# Fitting an antibody to the Veg protein, one side chain at a time

A glutamine sits midway along a helix near the N-terminus of the Veg protein from Bacillota, a polar side chain between a leucine and an isoleucine. Our antibody Fv lies across this helix and reaches a hydrophobic patch beside it.

Target sequence: MLAATNALLQIRRSLETHVGQQIRLRAHRGRRKTLEKVGVLENTYPSIFVVRIDEPNYNQRLSFSYADVLTETVELTLMQKARESKTKNLA

Starting Fv: VH: QVQLVQSGAEVKKPGSSVKVSCKASGGTFRNSSTSWVRQAPGQGLEYLGYIMSILSITNYNEKFKGRVTITADKSTSTAYMELSSLRSEDTAVYYCARTDFPLDPGVEDEYVWGQGTMVTVSS VL: DVVMTQSPLSLPVTLGQPASISCRSSQSLVDDDGNNYLNWFQQRPGQSPRRLIYKASNRASGVPDRFSGSGSGTDFTLKISRVEAEDVGVYYCMQDFSALHTFGQGTKLEIK

All structures and binding outcomes here are computational estimates, and none has been measured. Numbering is sequential along each chain, with no antibody scheme applied. Antibody residues are marked VH or VL, and unmarked ones, like that glutamine, Q10, belong to the target. Each mutant is built on and compared with the template, the best design so far.

## 1. VH L103P

Proline at this CDR-H3 position leaves predicted binding about the same, so the template stays. Leucine rests against L70, which the shorter proline only grazes. A salt bridge appears between VL D32 and R12 and may offset the lost packing.

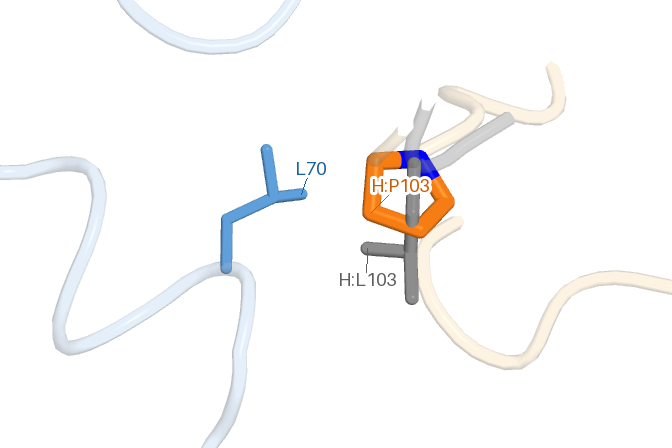
VH L103P beside L70, with the old side chain in gray, the new one in orange and the target residue in blue. In every panel, a dashed line is a polar contact in that particular model; the text goes by what most predictions agree on, which may be fewer bonds.

## 2. VL S98G

This CDR-L3 change is predicted to strengthen binding, and the mutant becomes the template. Neither serine nor glycine does more than brush R13, but the pose shifts. VH S33 gains a hydrogen bond to Q10, VH Y50 takes over from VH F101 in packing against Q10, and VL F97 settles onto L9. Glycine's small size and flexible backbone may let its neighbors seat better.

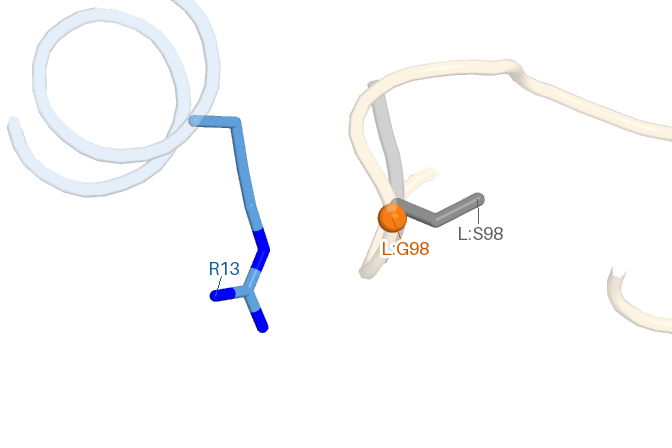
VL S98G next to R13.

## 3. VH M52F

With phenylalanine in this CDR-H2 position, the Fv is less likely to bind, by the model. The ring touches Q10 and I11 as methionine does, yet the pose moves, parting VH S33 from Q10 and VL F97 from L9. A rigid ring may be too bulky this close to the helix. Methionine stays.

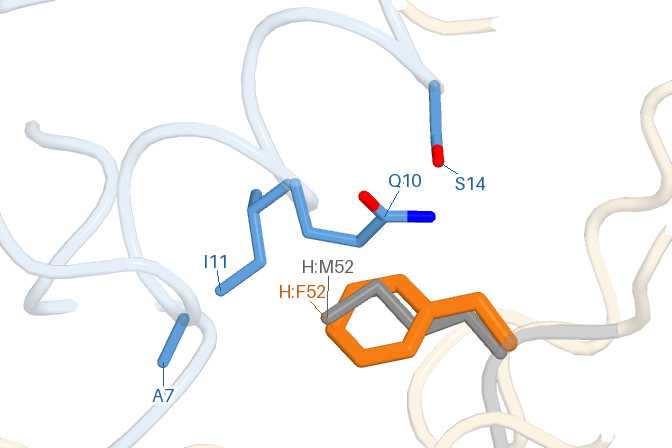
VH M52F with A7, Q10, I11 and S14.

## 4. VH L55Y

The predicted effect is negative, and the change is dropped. In CDR-H2, leucine nestles among I11, L15, V69 and L76. Tyrosine keeps I11 and V69 and adds a hydrogen bond to the V69 backbone, but gives up L15 and L76, while VH Y50 loses its bond to S14. The hydrophobic patch seems to suit a compact, branched side chain better.

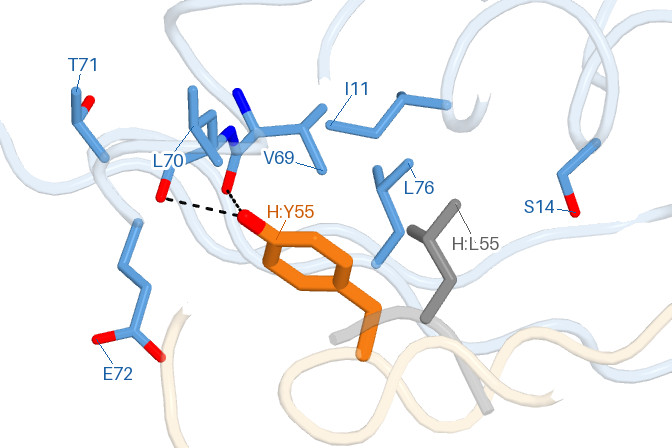
VH L55Y among target residues including I11, V69 and L76.

## 5. VL K55Q

This CDR-L2 change makes little difference to predicted binding, and lysine remains. Lysine lies against T5, whereas glutamine touches M1 and hydrogen-bonds to N6. It looks like an even trade between long, polar side chains near the target's N-terminus.

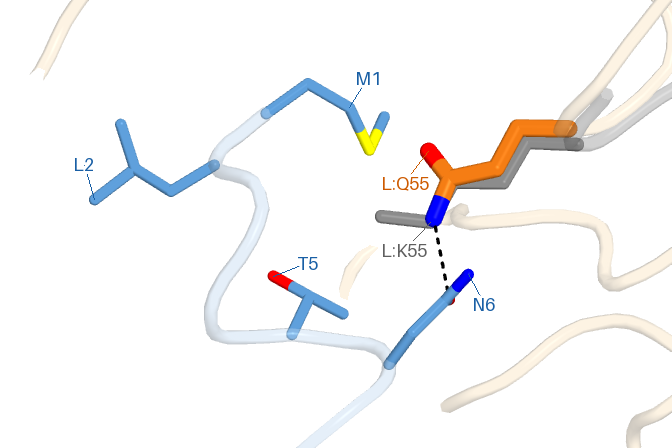
VL K55Q with M1, L2, T5 and N6.

## 6. VH I57N

Asparagine here is predicted to weaken binding and is not kept. The CDR-H2 isoleucine packs against S14 and L78. Asparagine hydrogen-bonds to S14 and touches H18 but leaves L78, and nearby VH L55 loses I11 and VH N59 its bond to T17. The new polar contact apparently cannot replace the hydrophobic packing.

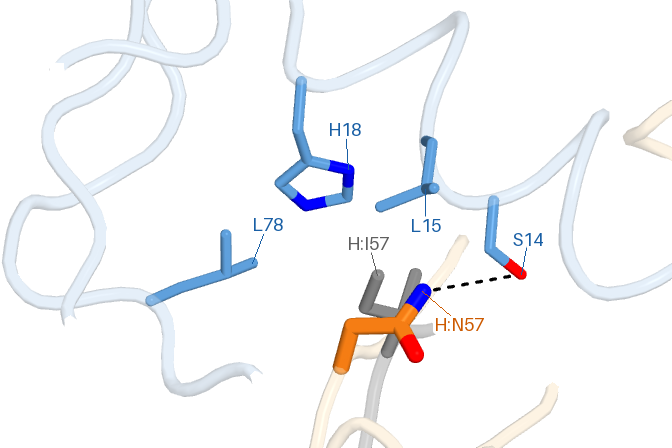
VH I57N with S14, L15, H18 and L78.

## 7. VH P102A

By the model, this CDR-H3 mutant is more likely to bind, so it becomes the template. Proline leans on A3, while alanine merely skims A4. The gains lie elsewhere: VH F101 returns to Q10, VH R30 bonds to the V69 backbone, and VH I54 moves from L70 to I11. Releasing proline's backbone constraint may help the loop settle.

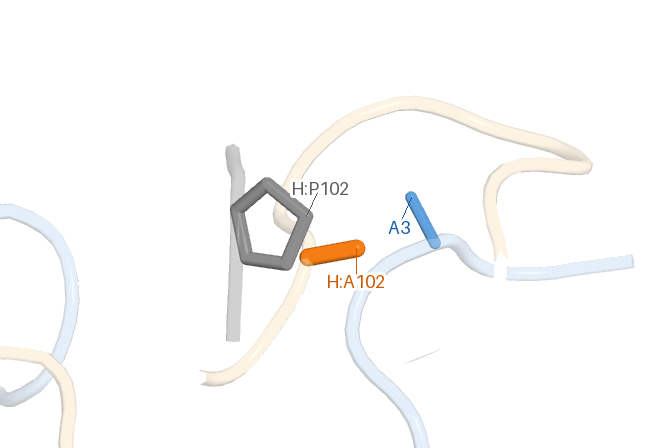
VH P102A beside A3.

## 8. VL F97S

Serine is predicted to weaken binding sharply, so phenylalanine stays. The backbone hydrogen bond from this CDR-L3 position to R13 survives, but the ring's packing on L9 is gone, and VH S33 and VH Y50 both let go of Q10. A new salt bridge from VL D31 to R12 does not make up the difference. The ring may brace the helix for contacts beyond its own.

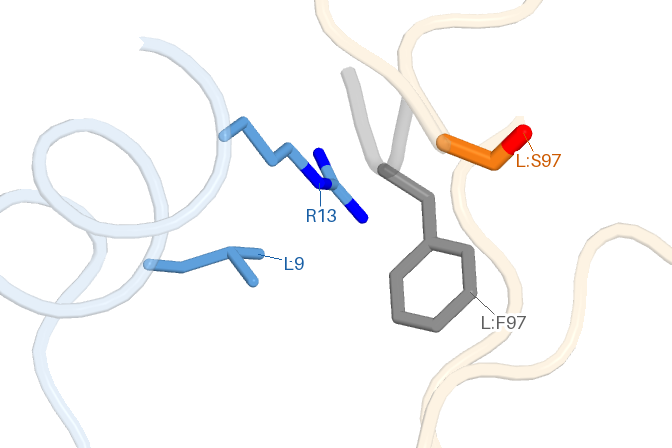
VL F97S with L9 and R13.

## 9. VL F97N

Asparagine also has a negative predicted effect, though a smaller one than serine, and is discarded. It hydrogen-bonds to R13, but L9 is again released and the same Q10 contacts disappear. Both results point to the value of a large hydrophobic side chain against L9.

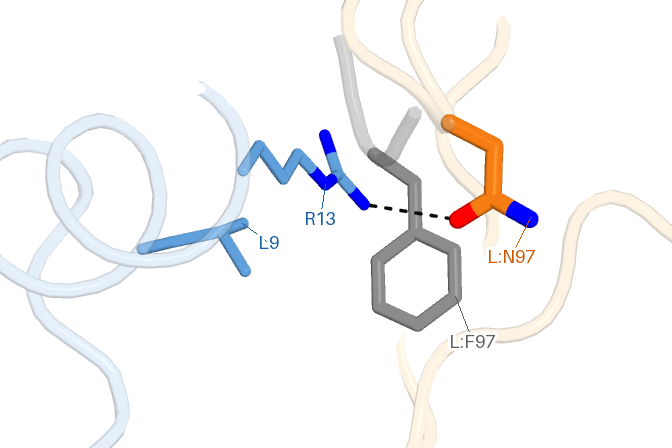
VL F97N with L9 and R13.

## 10. VL G98Y

The model makes this mutant less likely to bind, and glycine is retained. Like glycine, tyrosine hardly meets R13. Around it, Q10 trades VH S33 and VH Y50 for hydrogen bonds with VL D96 and VL H101, and VL K55 loses its bond to T5. With glycine ahead of both serine and tyrosine, this position probably acts through loop shape.

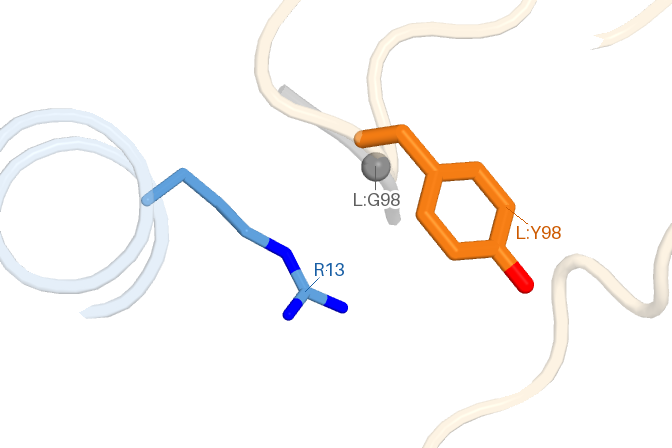
VL G98Y next to R13.

## 11. VH M52F

Repeated on the template carrying VH P102A, this change is again predicted to weaken binding and is left out. Phenylalanine adds S14 to methionine's contacts with Q10 and I11. However, the pose shifts, VH S33 loses Q10, and VH Y50 loses both its Q10 packing and its bond to S14. The ring seems to gain contact at its neighbors' expense.

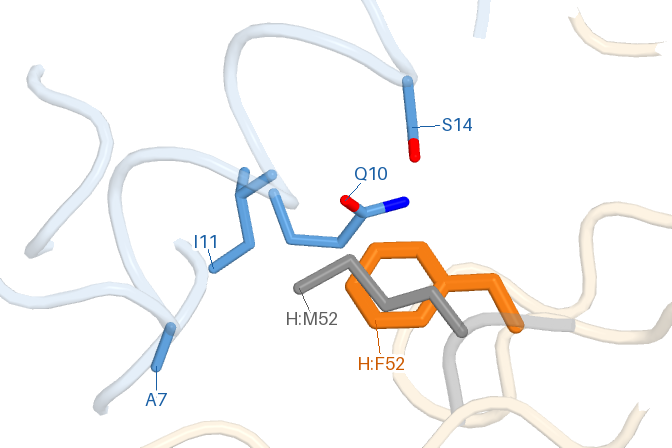
VH M52F with A7, Q10, I11 and S14.

## 12. VL N35L

The predicted effect of this CDR-L1 change is negative, so asparagine stays. Leucine packs against T5, which asparagine scarcely reaches, and nothing else notably changes. The contacts do not explain this result.

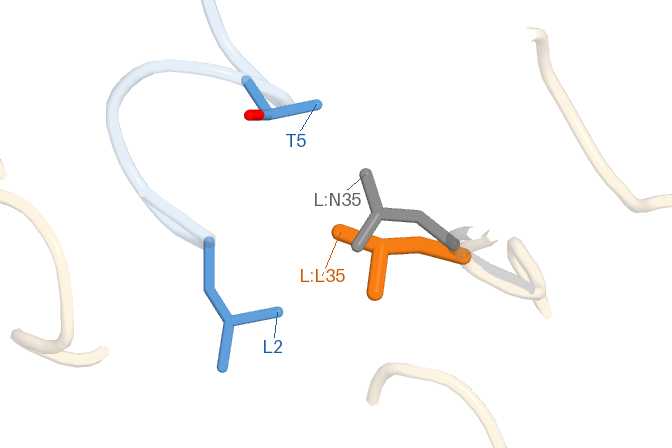
VL N35L near L2 and T5.

## 13. VH D109H

Histidine makes the Fv far less likely to bind, by the model, and is rejected. The CDR-H3 aspartate hydrogen-bonds to N6, whereas histidine only rests against A3 and N6. Farther off, VH R30 loses its bond to V69 and VH N59 its packing on T17. A small carboxylate is a good acceptor for an asparagine amide, and the larger ring probably cannot match its geometry.

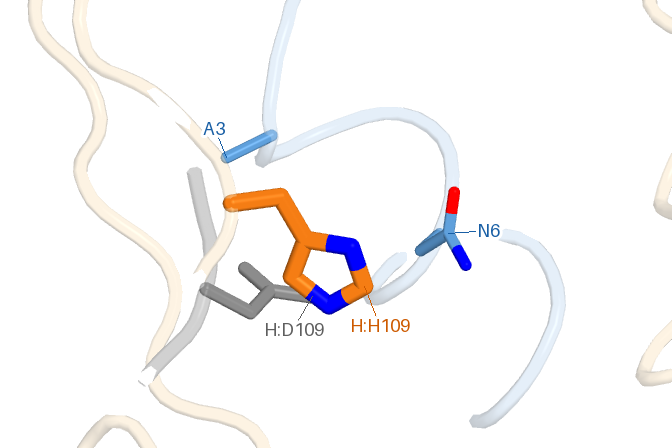
VH D109H with A3 and N6.

## 14. VL A99E

Glutamate in this CDR-L3 position is predicted to weaken binding, leaving the template unchanged. Alanine lightly touches R13 and T17, while glutamate hydrogen-bonds to T17 and H18. The pose shifts, however, pulling VH S33 off Q10 and VH Y50 off Q10 and S14. Accommodating the longer side chain appears to cost more than its bonds return.

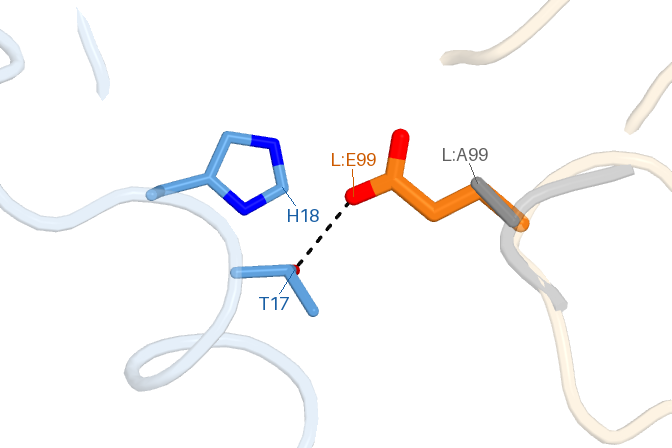
VL A99E with T17 and H18, the old binder laid onto the new pose.

## 15. VH F101L

The predicted effect is strongly negative, and phenylalanine is kept. Its ring in CDR-H3 spans N6, A7 and Q10, of which leucine reaches only A7. The pose shifts too, and VH Y50 comes away from Q10. Hydrophobicity alone seems insufficient where a broad, flat ring can cover a turn of helix.

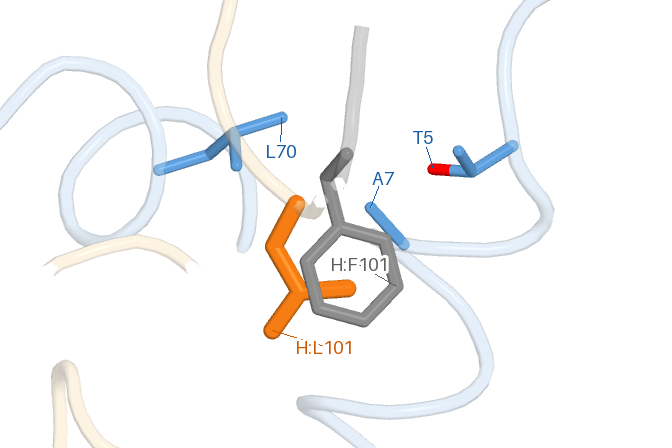
VH F101L with T5, A7 and L70, the old binder laid onto the new pose.

## 16. VH A102W

Tryptophan is predicted to weaken binding greatly, so alanine remains. Alanine just brushes A4, and tryptophan finds no stable target contact at all. Meanwhile VH P105 loses A3 and VL K55 its bond to T5. The bulk may distort CDR-H3 near the start of the helix.

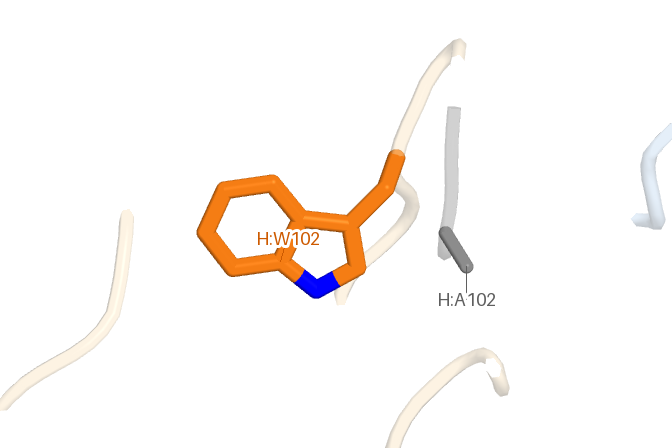
VH A102W, with no target residue close enough to draw.

## 17. VH T58Y

This CDR-H2 change is about neutral for predicted binding and is not adopted. Both side chains make only glancing contact with H18. The pose shifts, with VH M52 gaining A7 and VH I54 swapping I11 for V69 and L70, while hydrogen bonds to V69 and T5 are lost. Gains and losses appear to cancel.

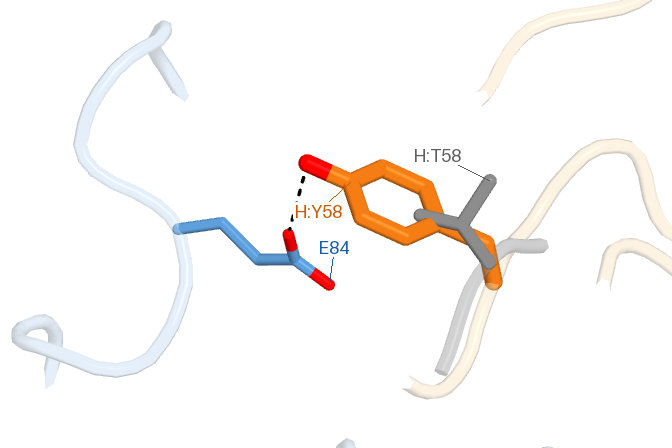
VH T58Y with E84.

## 18. VH M52L

Leucine is predicted to strengthen binding and joins the template. It packs against Q10 and I11 just as methionine does, so the contacts alone do not explain the gain. Leucine may fill the space with less flexibility than methionine and less bulk than phenylalanine.

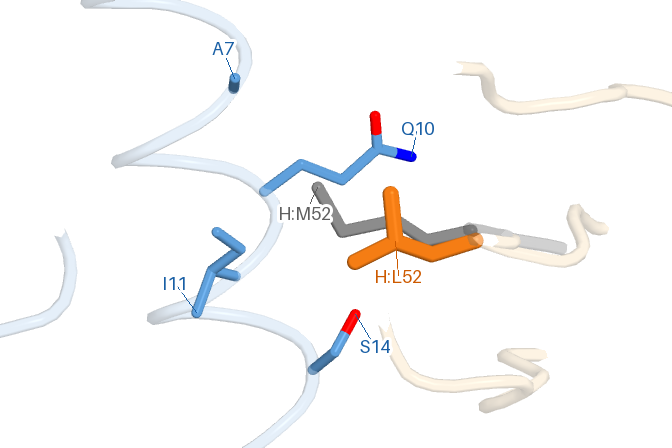
VH M52L with A7, Q10, I11 and S14.

## What Veg wants from a binder

The best design of the series combines VL S98G with VH M52L/P102A. It is far more likely to bind than the start, by the model, and its interface is predicted with confidence.

Final Fv: VH: QVQLVQSGAEVKKPGSSVKVSCKASGGTFRNSSTSWVRQAPGQGLEYLGYILSILSITNYNEKFKGRVTITADKSTSTAYMELSSLRSEDTAVYYCARTDFALDPGVEDEYVWGQGTMVTVSS VL: DVVMTQSPLSLPVTLGQPASISCRSSQSLVDDDGNNYLNWFQQRPGQSPRRLIYKASNRASGVPDRFSGSGSGTDFTLKISRVEAEDVGVYYCMQDFGALHTFGQGTKLEIK

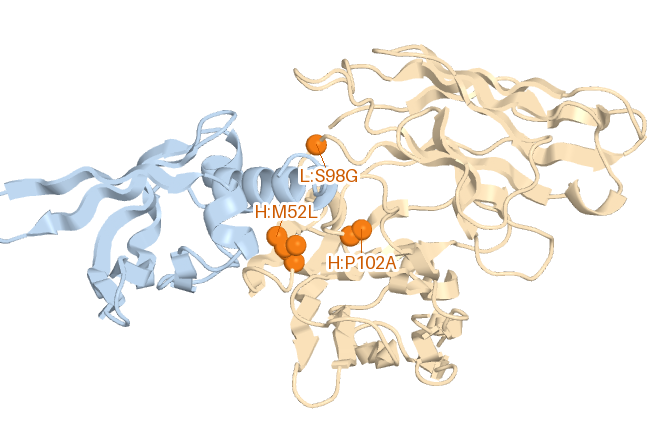
The final complex, with the target in pale blue, the binder in pale orange and the side chains that differ from the start as orange spheres.

Along the helix, the predictions favor aromatic rings at VH 101, over N6, A7 and Q10, and at VL 97, against L9. For the hydrophobic patch running from I11 to L78, they favor branched aliphatic side chains: leucine at VH 52 and VH 55, and isoleucine at VH 57.

Among the polar contacts, aspartate is preferred to histidine at VH 109, facing N6. The final model also pairs VH R30 with E72, VH N59 with T17, and VH S33 and VH Y50 with Q10, although no mutant tests these positions directly.

Where the loops hardly meet the target, the predictions often favor small residues: glycine at VL 98 and alanine at VL 99 and VH 102. They argue against bulk at those positions, aromatic rings at VH 52 and VH 55, and new hydrogen bonds that come at the cost of hydrophobic packing or the contacts around Q10.